# Side-chain preferences of a nanobody against a sigma-70 family factor

The target is a sigma-70 family RNA polymerase sigma factor from Bacillaceae, possibly a single domain of it: MTNVRETILEWFYLYSNDVYNFLVYYTCTTDVEDLVQEVFIKAGRGLHSYKNQSSPKTWLFTIARNTAIDKARKKETKISKNSTTFDERFWEQQT

The starting binder is a nanobody: QVQLQESGGGLVQAGGSLRLSCAASGSISNIFREGWYRQAPGKEREFVAAIIMQEYPKYADSVKGRFTISRDNAKNTVYLQMNSLKPEDTAVYYCAVKLSFRSSRYYWGQGTQVTVSS

The predicted pose of the binder on its target:
């Protein structure tokens, strides 16, 4: 089995900026570094469930979206405003 | 602002063990990287070990298998367990913390001396 630590650190190196930019857009705030780290920690904990059915970047964006939605249950409106005008396919194509 | 307090250094015979501690205090809401660097006289400071995102340890090749980094989340304290010590491990050991992965800012402790005699 590929080492989870090595995989997640490599994915952080490759994709953390993309995840950061996605979360800034999705949440309407730049105060998202803790969310970025949470995404990669969740990815590590779920890596054995990742069946390579999507790209690592797509999978990370799914985790990022779900993480932002979970946080937004506590801060009602800004994520809804951005998410009603945007499709995840746009971010996938841009990168 | 972050204050770092190292402890646990000292004199030990080759083959022995020491455990370093680094207690972090101040305004700390998140930590990206925390760990240890060392500097021997006349040499440049070098990386020893770090925990990234409070979860993923990384080690310099020269210490793999001998040193173990860990943390206590409740105390905001990082430990370096140093086993099978060699004279070339003699150095001042510095605790270092980086709060933000998008910033270059490191916070440093004052250092603790580790001396390994033959």
């Amino acid at each position: 089995m590929t080492n989870v630590r090595e995989t997640i650190l490599e994915w952080f190196y490759l994709y953390s900026n993309d995840v950061y930019n996605f979360l800034v857009y999705y949440t309407c705030t730049t105060d998202v570094e803790d969310l970025v780290q949470e995404v990669f920690i969740k990815a590590g904990r779920g890596l054995h469930s990742y069946k390579n059915q999507s790209s690592p970047k797509t999978w990370l964006f799914t985790i990022a979206r779900n993480t932002a939605i979970d946080k937004a249950r506590k801060k009602e409106t800004k994520i809804s405003k951005n998410s009603t005008t945007f499709d995840e396919r746009f971010w996938e194509q841009q990168t | 602002q972050v204050q770092l307090q190292e402890s646990g250094g000292g004199l030990v015979q080759a083959g022995g063990s020491l455990r370093l501690s680094c207690a972090a205090s101040g305004s700390i809401s998140n930590i990206f990287r925390e760990g240890w660097y060392r500097q021997a006289p006349g040499k440049e400071r070098e990386f020893v070990a770090a925990i990234i995102m409070q979860e993923y340890p990384k080690y310099a090749d020269s210490v793999k298998g001998r040193f173990t980094i860990s943390r206590d989340n409740a105390k905001n304290t990082v430990y370096l367990q140093m086993n099978s010590l060699k004279p070339e491990d003699t150095a001042v050991y510095y605790c270092a913390v980086k709060l933000s992965f998008r910033s270059s800012r490191y916070y440093w402790g004052q250092g603790t001396q580790v001396t390994v005699s033959s």

Numbering is sequential along each chain and follows no antibody scheme. Both the structures and the effect of each swap are inferred from a predictive model rather than measured.

The site is mostly helical. The nanobody's CDR2 lies against a hydrophobic surface formed by target I8, L9, F12 and F40, with R5 and R45 alongside. CDR1 meets target F12 and Q37, while CDR3 reaches target F12, N17, Y20, E33 and V36. Each variant is compared with the baseline, the best design so far, which is initially the starting nanobody.

## 1. Y56→L

With Y56→L in CDR2, the nanobody is predicted to bind more tightly. Leucine keeps tyrosine's contacts with target R5, I8 and L9 and adds I41 and W91. Nearby, binder I51, M53 and E55 gain contacts with target F86, I41 and W91, respectively. A smaller aliphatic side chain may let the loop settle more closely. This variant becomes the baseline.

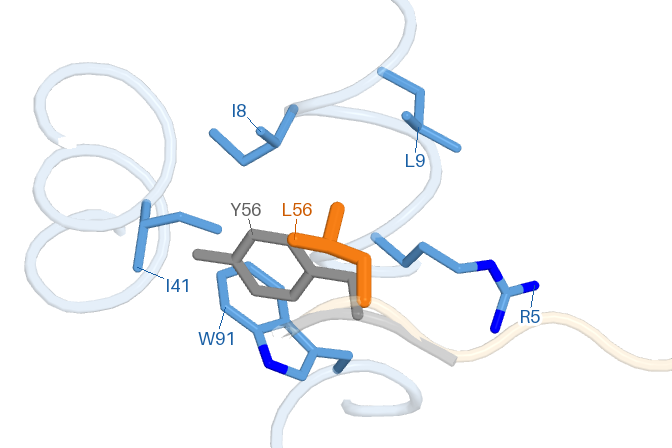
Y56→L beside target R5, I8, L9, I41 and W91 (blue), with the old side chain gray, the new one orange and the old binder laid onto the new pose. Only one of the repeated predictions is pictured each time, with dashes for its possible hydrogen bonds; the text counts only contacts that most of the models share.

## 2. F101→Y

F101→Y in CDR3 is predicted to weaken binding greatly. The ring still lies against target F12, E33, V36 and Q37, but the backbone hydrogen bond to E33 disappears, as does that between binder I31 and target Q37. The added hydroxyl probably fits poorly in this partly hydrophobic pocket.

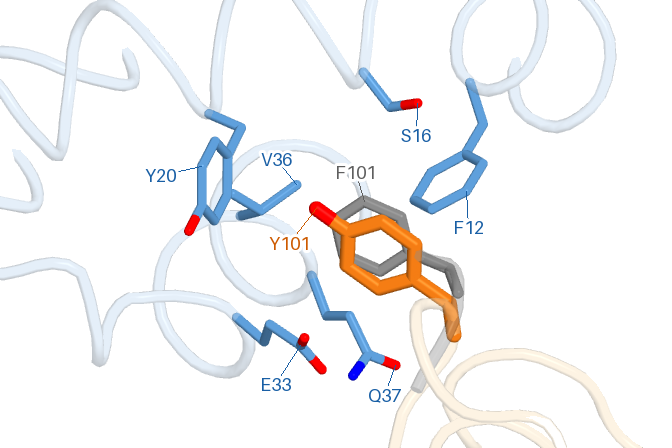
F101→Y among target F12, E33, V36 and Q37.

## 3. N30→Q

The CDR1 swap N30→Q makes binding less likely, by the model. Asparagine rests on target D34 and hydrogen-bonds to Q37, whereas glutamine only grazes E33 and D34. Binder I31 also loses its backbone bond to target Q37. The extra methylene seems to carry the amide past its partner.

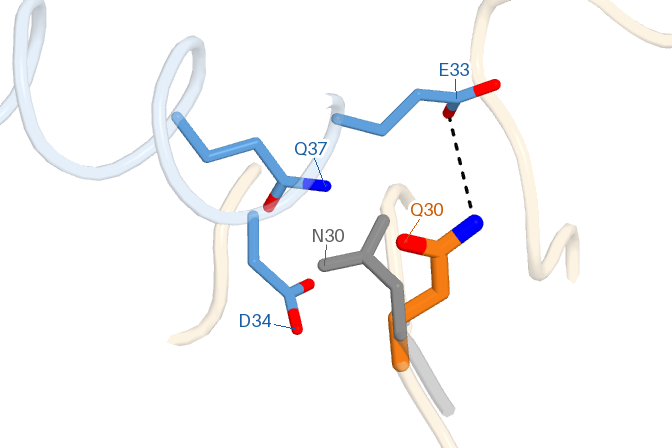
N30→Q with target E33, D34 and Q37.

## 4. L56→I

The L56→I variant, in CDR2, is predicted to bind more tightly and becomes the baseline. Isoleucine retains target R5, I41 and W91 but gives up I8 and L9, while binder K64 approaches the like-charged target R5. These contacts do not explain the gain, although the β-branched shape may suit the loop.

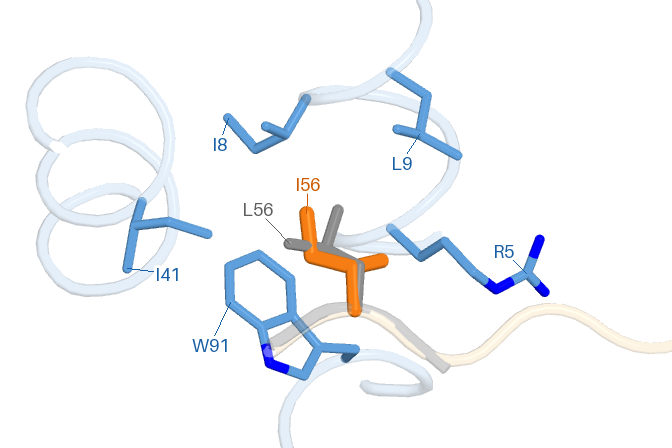
L56→I with target R5, I8, L9, I41 and W91.

## 5. F101→N

By the model, F101→N in CDR3 leaves the nanobody far less likely to bind. Phenylalanine fills the space among target F12, E33, V36 and Q37, but with asparagine the binder cannot be placed reliably. A small polar amide presumably cannot replace the ring's nonpolar surface.

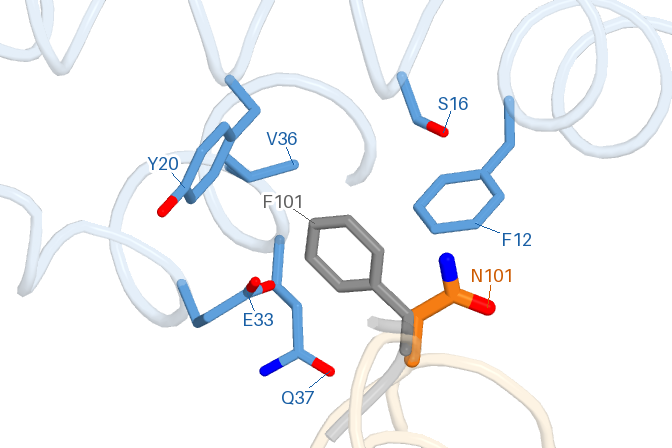
F101→N among target F12, E33, V36 and Q37.

## 6. E55→H

Much weaker binding is predicted for E55→H in CDR2. Histidine keeps the contact with target I41 and makes a backbone hydrogen bond to R5, but glutamate's salt bridge to target R45 is gone. The nanobody shifts, and its P57 leaves target F86 and E88. The negative charge appears to anchor the loop.

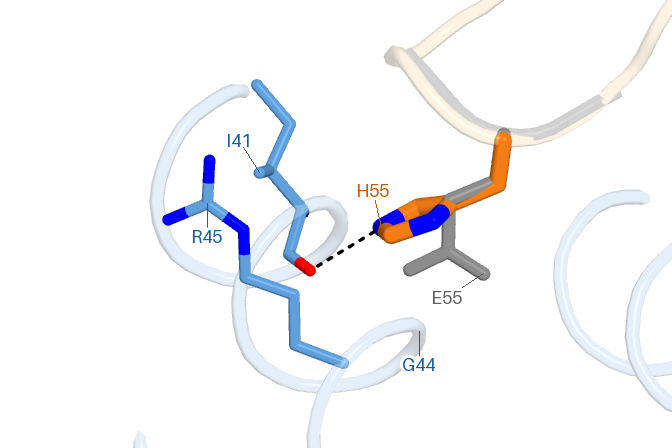
E55→H near target I41 and R45, with the old binder laid onto the new pose.

## 7. I56→W

I56→W in CDR2 is predicted to weaken binding sharply. Tryptophan keeps target R5 and I41 but trades W91 for I8. The nanobody moves, separating its M53 and E55 from target I41 and its P57 from target F86. The indole is probably too bulky for the loop to stay seated.

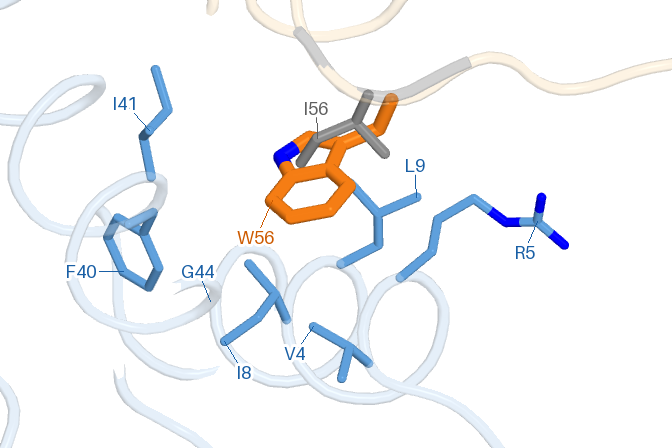
I56→W with target R5, I8, L9, F40 and I41.

## 8. E55→K

With E55→K in CDR2, the variant is much less likely to bind, by the model. Glutamate touches target I41 and pairs with R45, while lysine yields no dependable arrangement of the complex. Reversing the charge plausibly turns attraction to that arginine into repulsion.

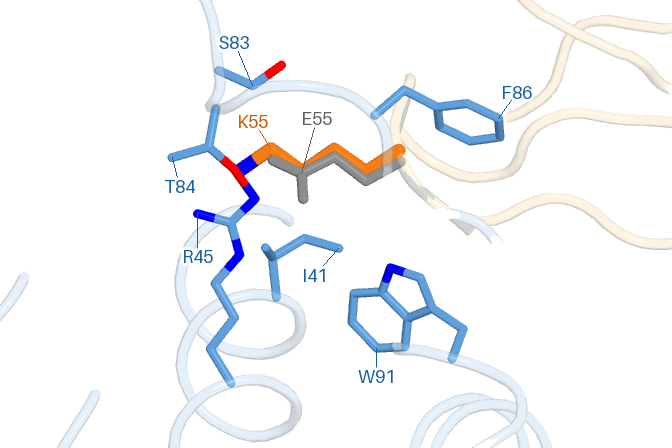
E55→K near target I41, R45, F86 and W91, with the variant laid onto the baseline pose.

## 9. R102→Y

The CDR3 variant R102→Y is predicted to bind far more weakly. Arginine hydrogen-bonds to target N17 and lies against Y20 and E33; with tyrosine, the nanobody's position is uncertain. A rigid, neutral ring probably lacks the reach and positive charge that suit this polar, partly acidic patch.

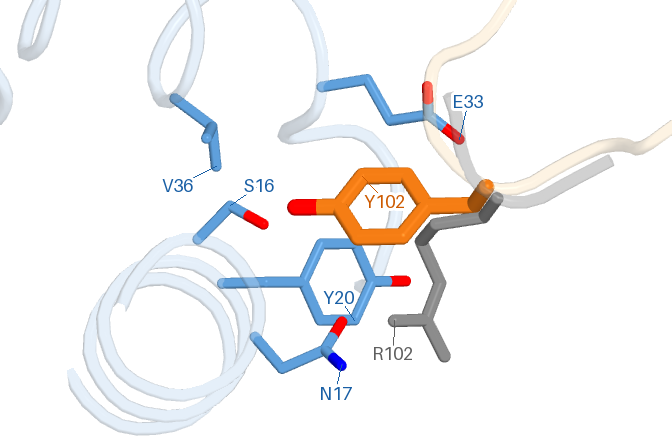
R102→Y near target N17, Y20 and E33, superposed on the baseline pose.

## 10. R102→S

R102→S, at the same CDR3 position, is predicted to weaken binding severely. No trustworthy pose emerges, and serine is presumably too short to span target N17, Y20 and E33 as arginine does. The ability to hydrogen-bond seems insufficient by itself.

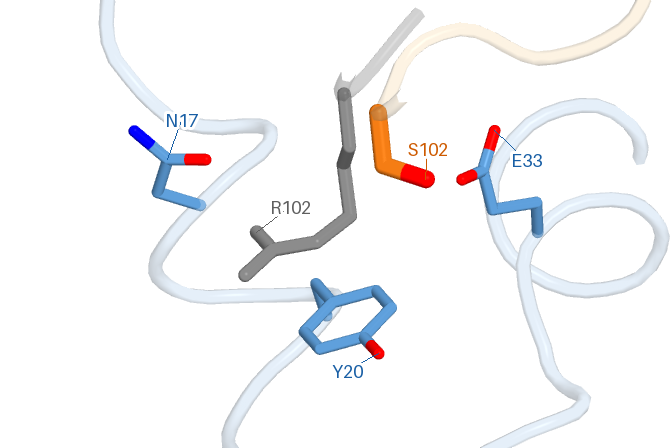
R102→S near target N17, Y20 and E33, superposed on the baseline pose.

## 11. F32→T

In CDR1, F32→T makes binding far less likely, by the model. Phenylalanine rests against target F12, which binder M53 and F101 also touch. The threonine variant has no reliable placement, suggesting that this hydrophobic cluster needs the large nonpolar ring.

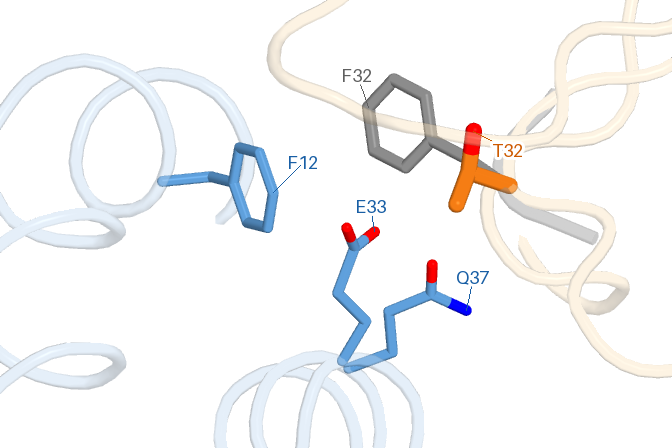
F32→T near target F12, E33 and Q37, laid onto the baseline pose.

## 12. P57→Y

After P57→Y in CDR2, the nanobody is predicted to bind much more weakly. Proline nestles against target F86, E88 and W91, whereas tyrosine only brushes target R5 in a shifted pose. Binder Y59 also loses its packing against target E88. Proline's compact ring and constrained backbone may both matter.

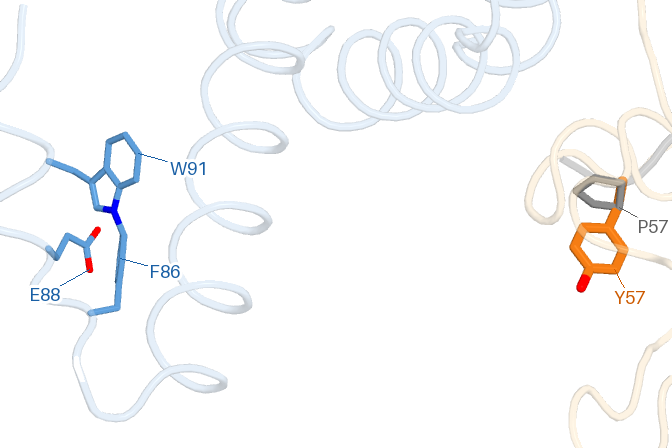
P57→Y with target F86, E88 and W91.

## 13. S100→T

S100→T in CDR3 is predicted to weaken binding greatly. Serine hydrogen-bonds to target E33, while threonine merely touches it. In CDR2, binder P57 and Y59 lose their packing against target E88. The added methyl may turn the hydroxyl away from its partner and disturb the wider fit.

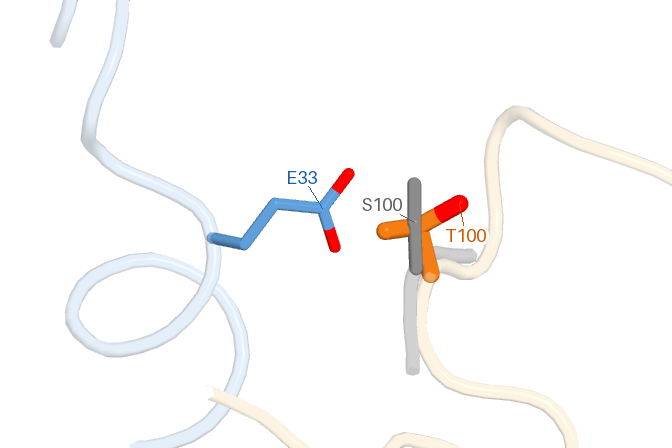
S100→T beside target E33.

## 14. Y59→M

Predicted binding is essentially unchanged by Y59→M in CDR2. Methionine preserves the packing against target E88 but not tyrosine's hydrogen bond. Binder K64 gains a salt bridge to target E92, and binder N73 a hydrogen bond to the backbone of target K81, which may compensate. The baseline keeps tyrosine.

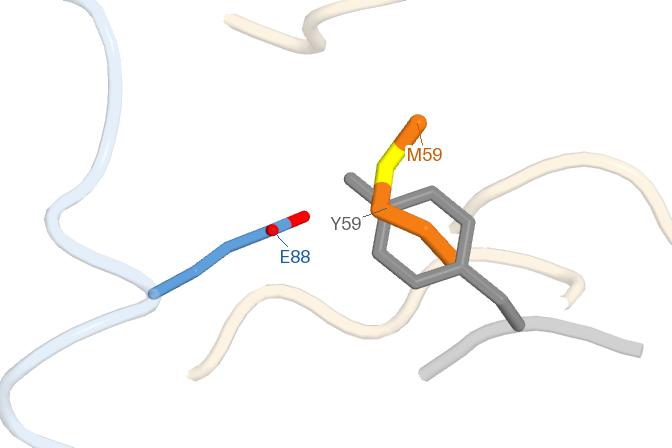
Y59→M beside target E88.

## 15. I56→F

The I56→F variant, in CDR2, is predicted to bind far more weakly. Phenylalanine keeps target R5 and I41 and adds I8 and L9, but loses W91. As the pose changes, binder E55 leaves target I41 and binder P57 leaves target F86. Like tyrosine and tryptophan, this ring seems to keep the loop from seating closely.

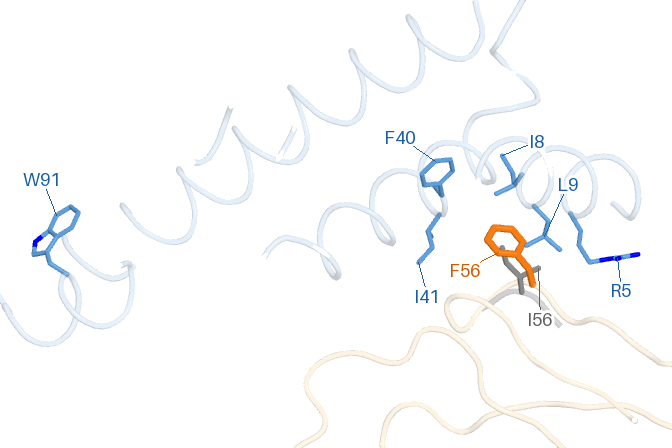
I56→F with target R5, I8, L9, I41 and W91.

## 16. Y59→G

With Y59→G in CDR2, the nanobody is about as likely to bind as before, by the model. Glycine gives up tyrosine's hold on target E88 and makes no lasting contact, while binder P57 gains a backbone hydrogen bond to target R5. The side chain thus appears dispensable, though the swap is not carried forward.

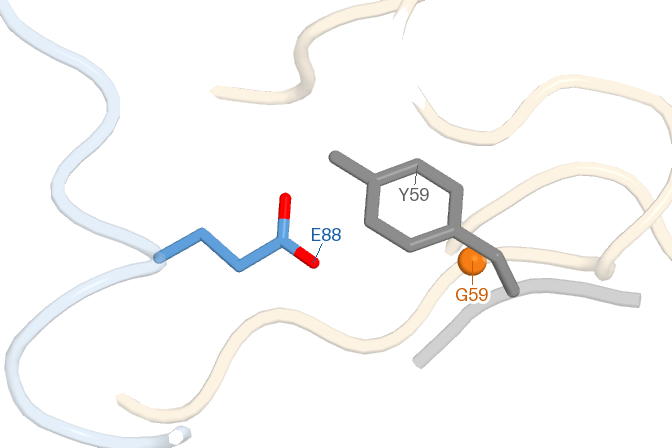
Y59→G beside target E88.

## 17. F101→M

F101→M in CDR3 is predicted to weaken binding by a wide margin. Methionine retains target F12, E33 and V36, including the backbone bond to E33, and exchanges Q37 for Y20. Binder Y59 loses packing against target E88. These modest changes hardly explain so large an effect, but a flexible chain may fill the pocket less well than a flat ring.

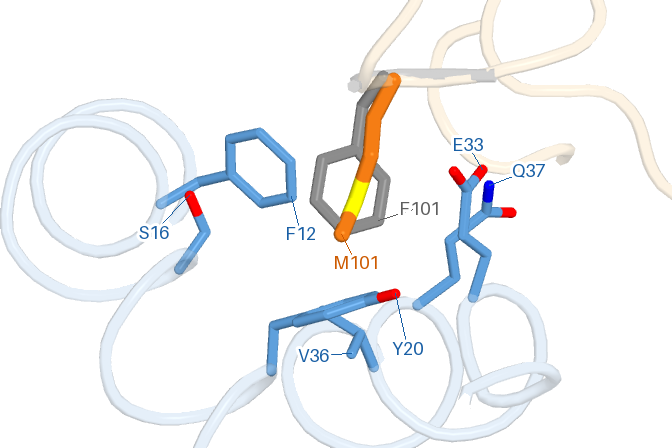
F101→M among target F12, Y20, E33, V36 and Q37.

## The resulting design and what the predictions favor

The best design is variant 4: QVQLQESGGGLVQAGGSLRLSCAASGSISNIFREGWYRQAPGKEREFVAAIIMQEIPKYADSVKGRFTISRDNAKNTVYLQMNSLKPEDTAVYYCAVKLSFRSSRYYWGQGTQVTVSS

It differs from the start only by Y56→I, reached through leucine. It is predicted to bind much more tightly than the starting nanobody, and its interface is modelled with confidence.

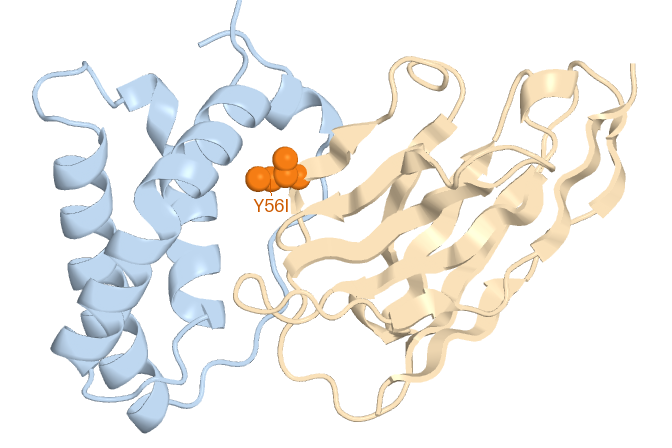
The final complex, with the target pale blue, the binder pale orange and the Y56→I side chain as orange spheres.

In CDR2, the predictions favor a compact aliphatic residue at binder position 56, against target R5, I41 and W91, with isoleucine ahead of leucine. They also favor glutamate at 55, paired with target R45, and proline at 57, against target F86, E88 and W91. Binder position 59 is permissive, accepting methionine or glycine.

Around target F12, the preference is for phenylalanine at binder positions 32 and 101. The polar contacts appear to depend on exact geometry: binder N30 with target Q37, binder S100 with target E33, and binder R102 with target N17, Y20 and E33. Binder I51, I52 and M53 add hydrophobic packing, but alternatives there are untested.

The predictions argue against aromatic rings at binder positions 56 and 57, loss of the negative charge at 55 and replacement of the arginine at 102. Even small additions are disfavored where the fit seems close, whether a methylene at 30, a methyl at 100 or a hydroxyl at 101.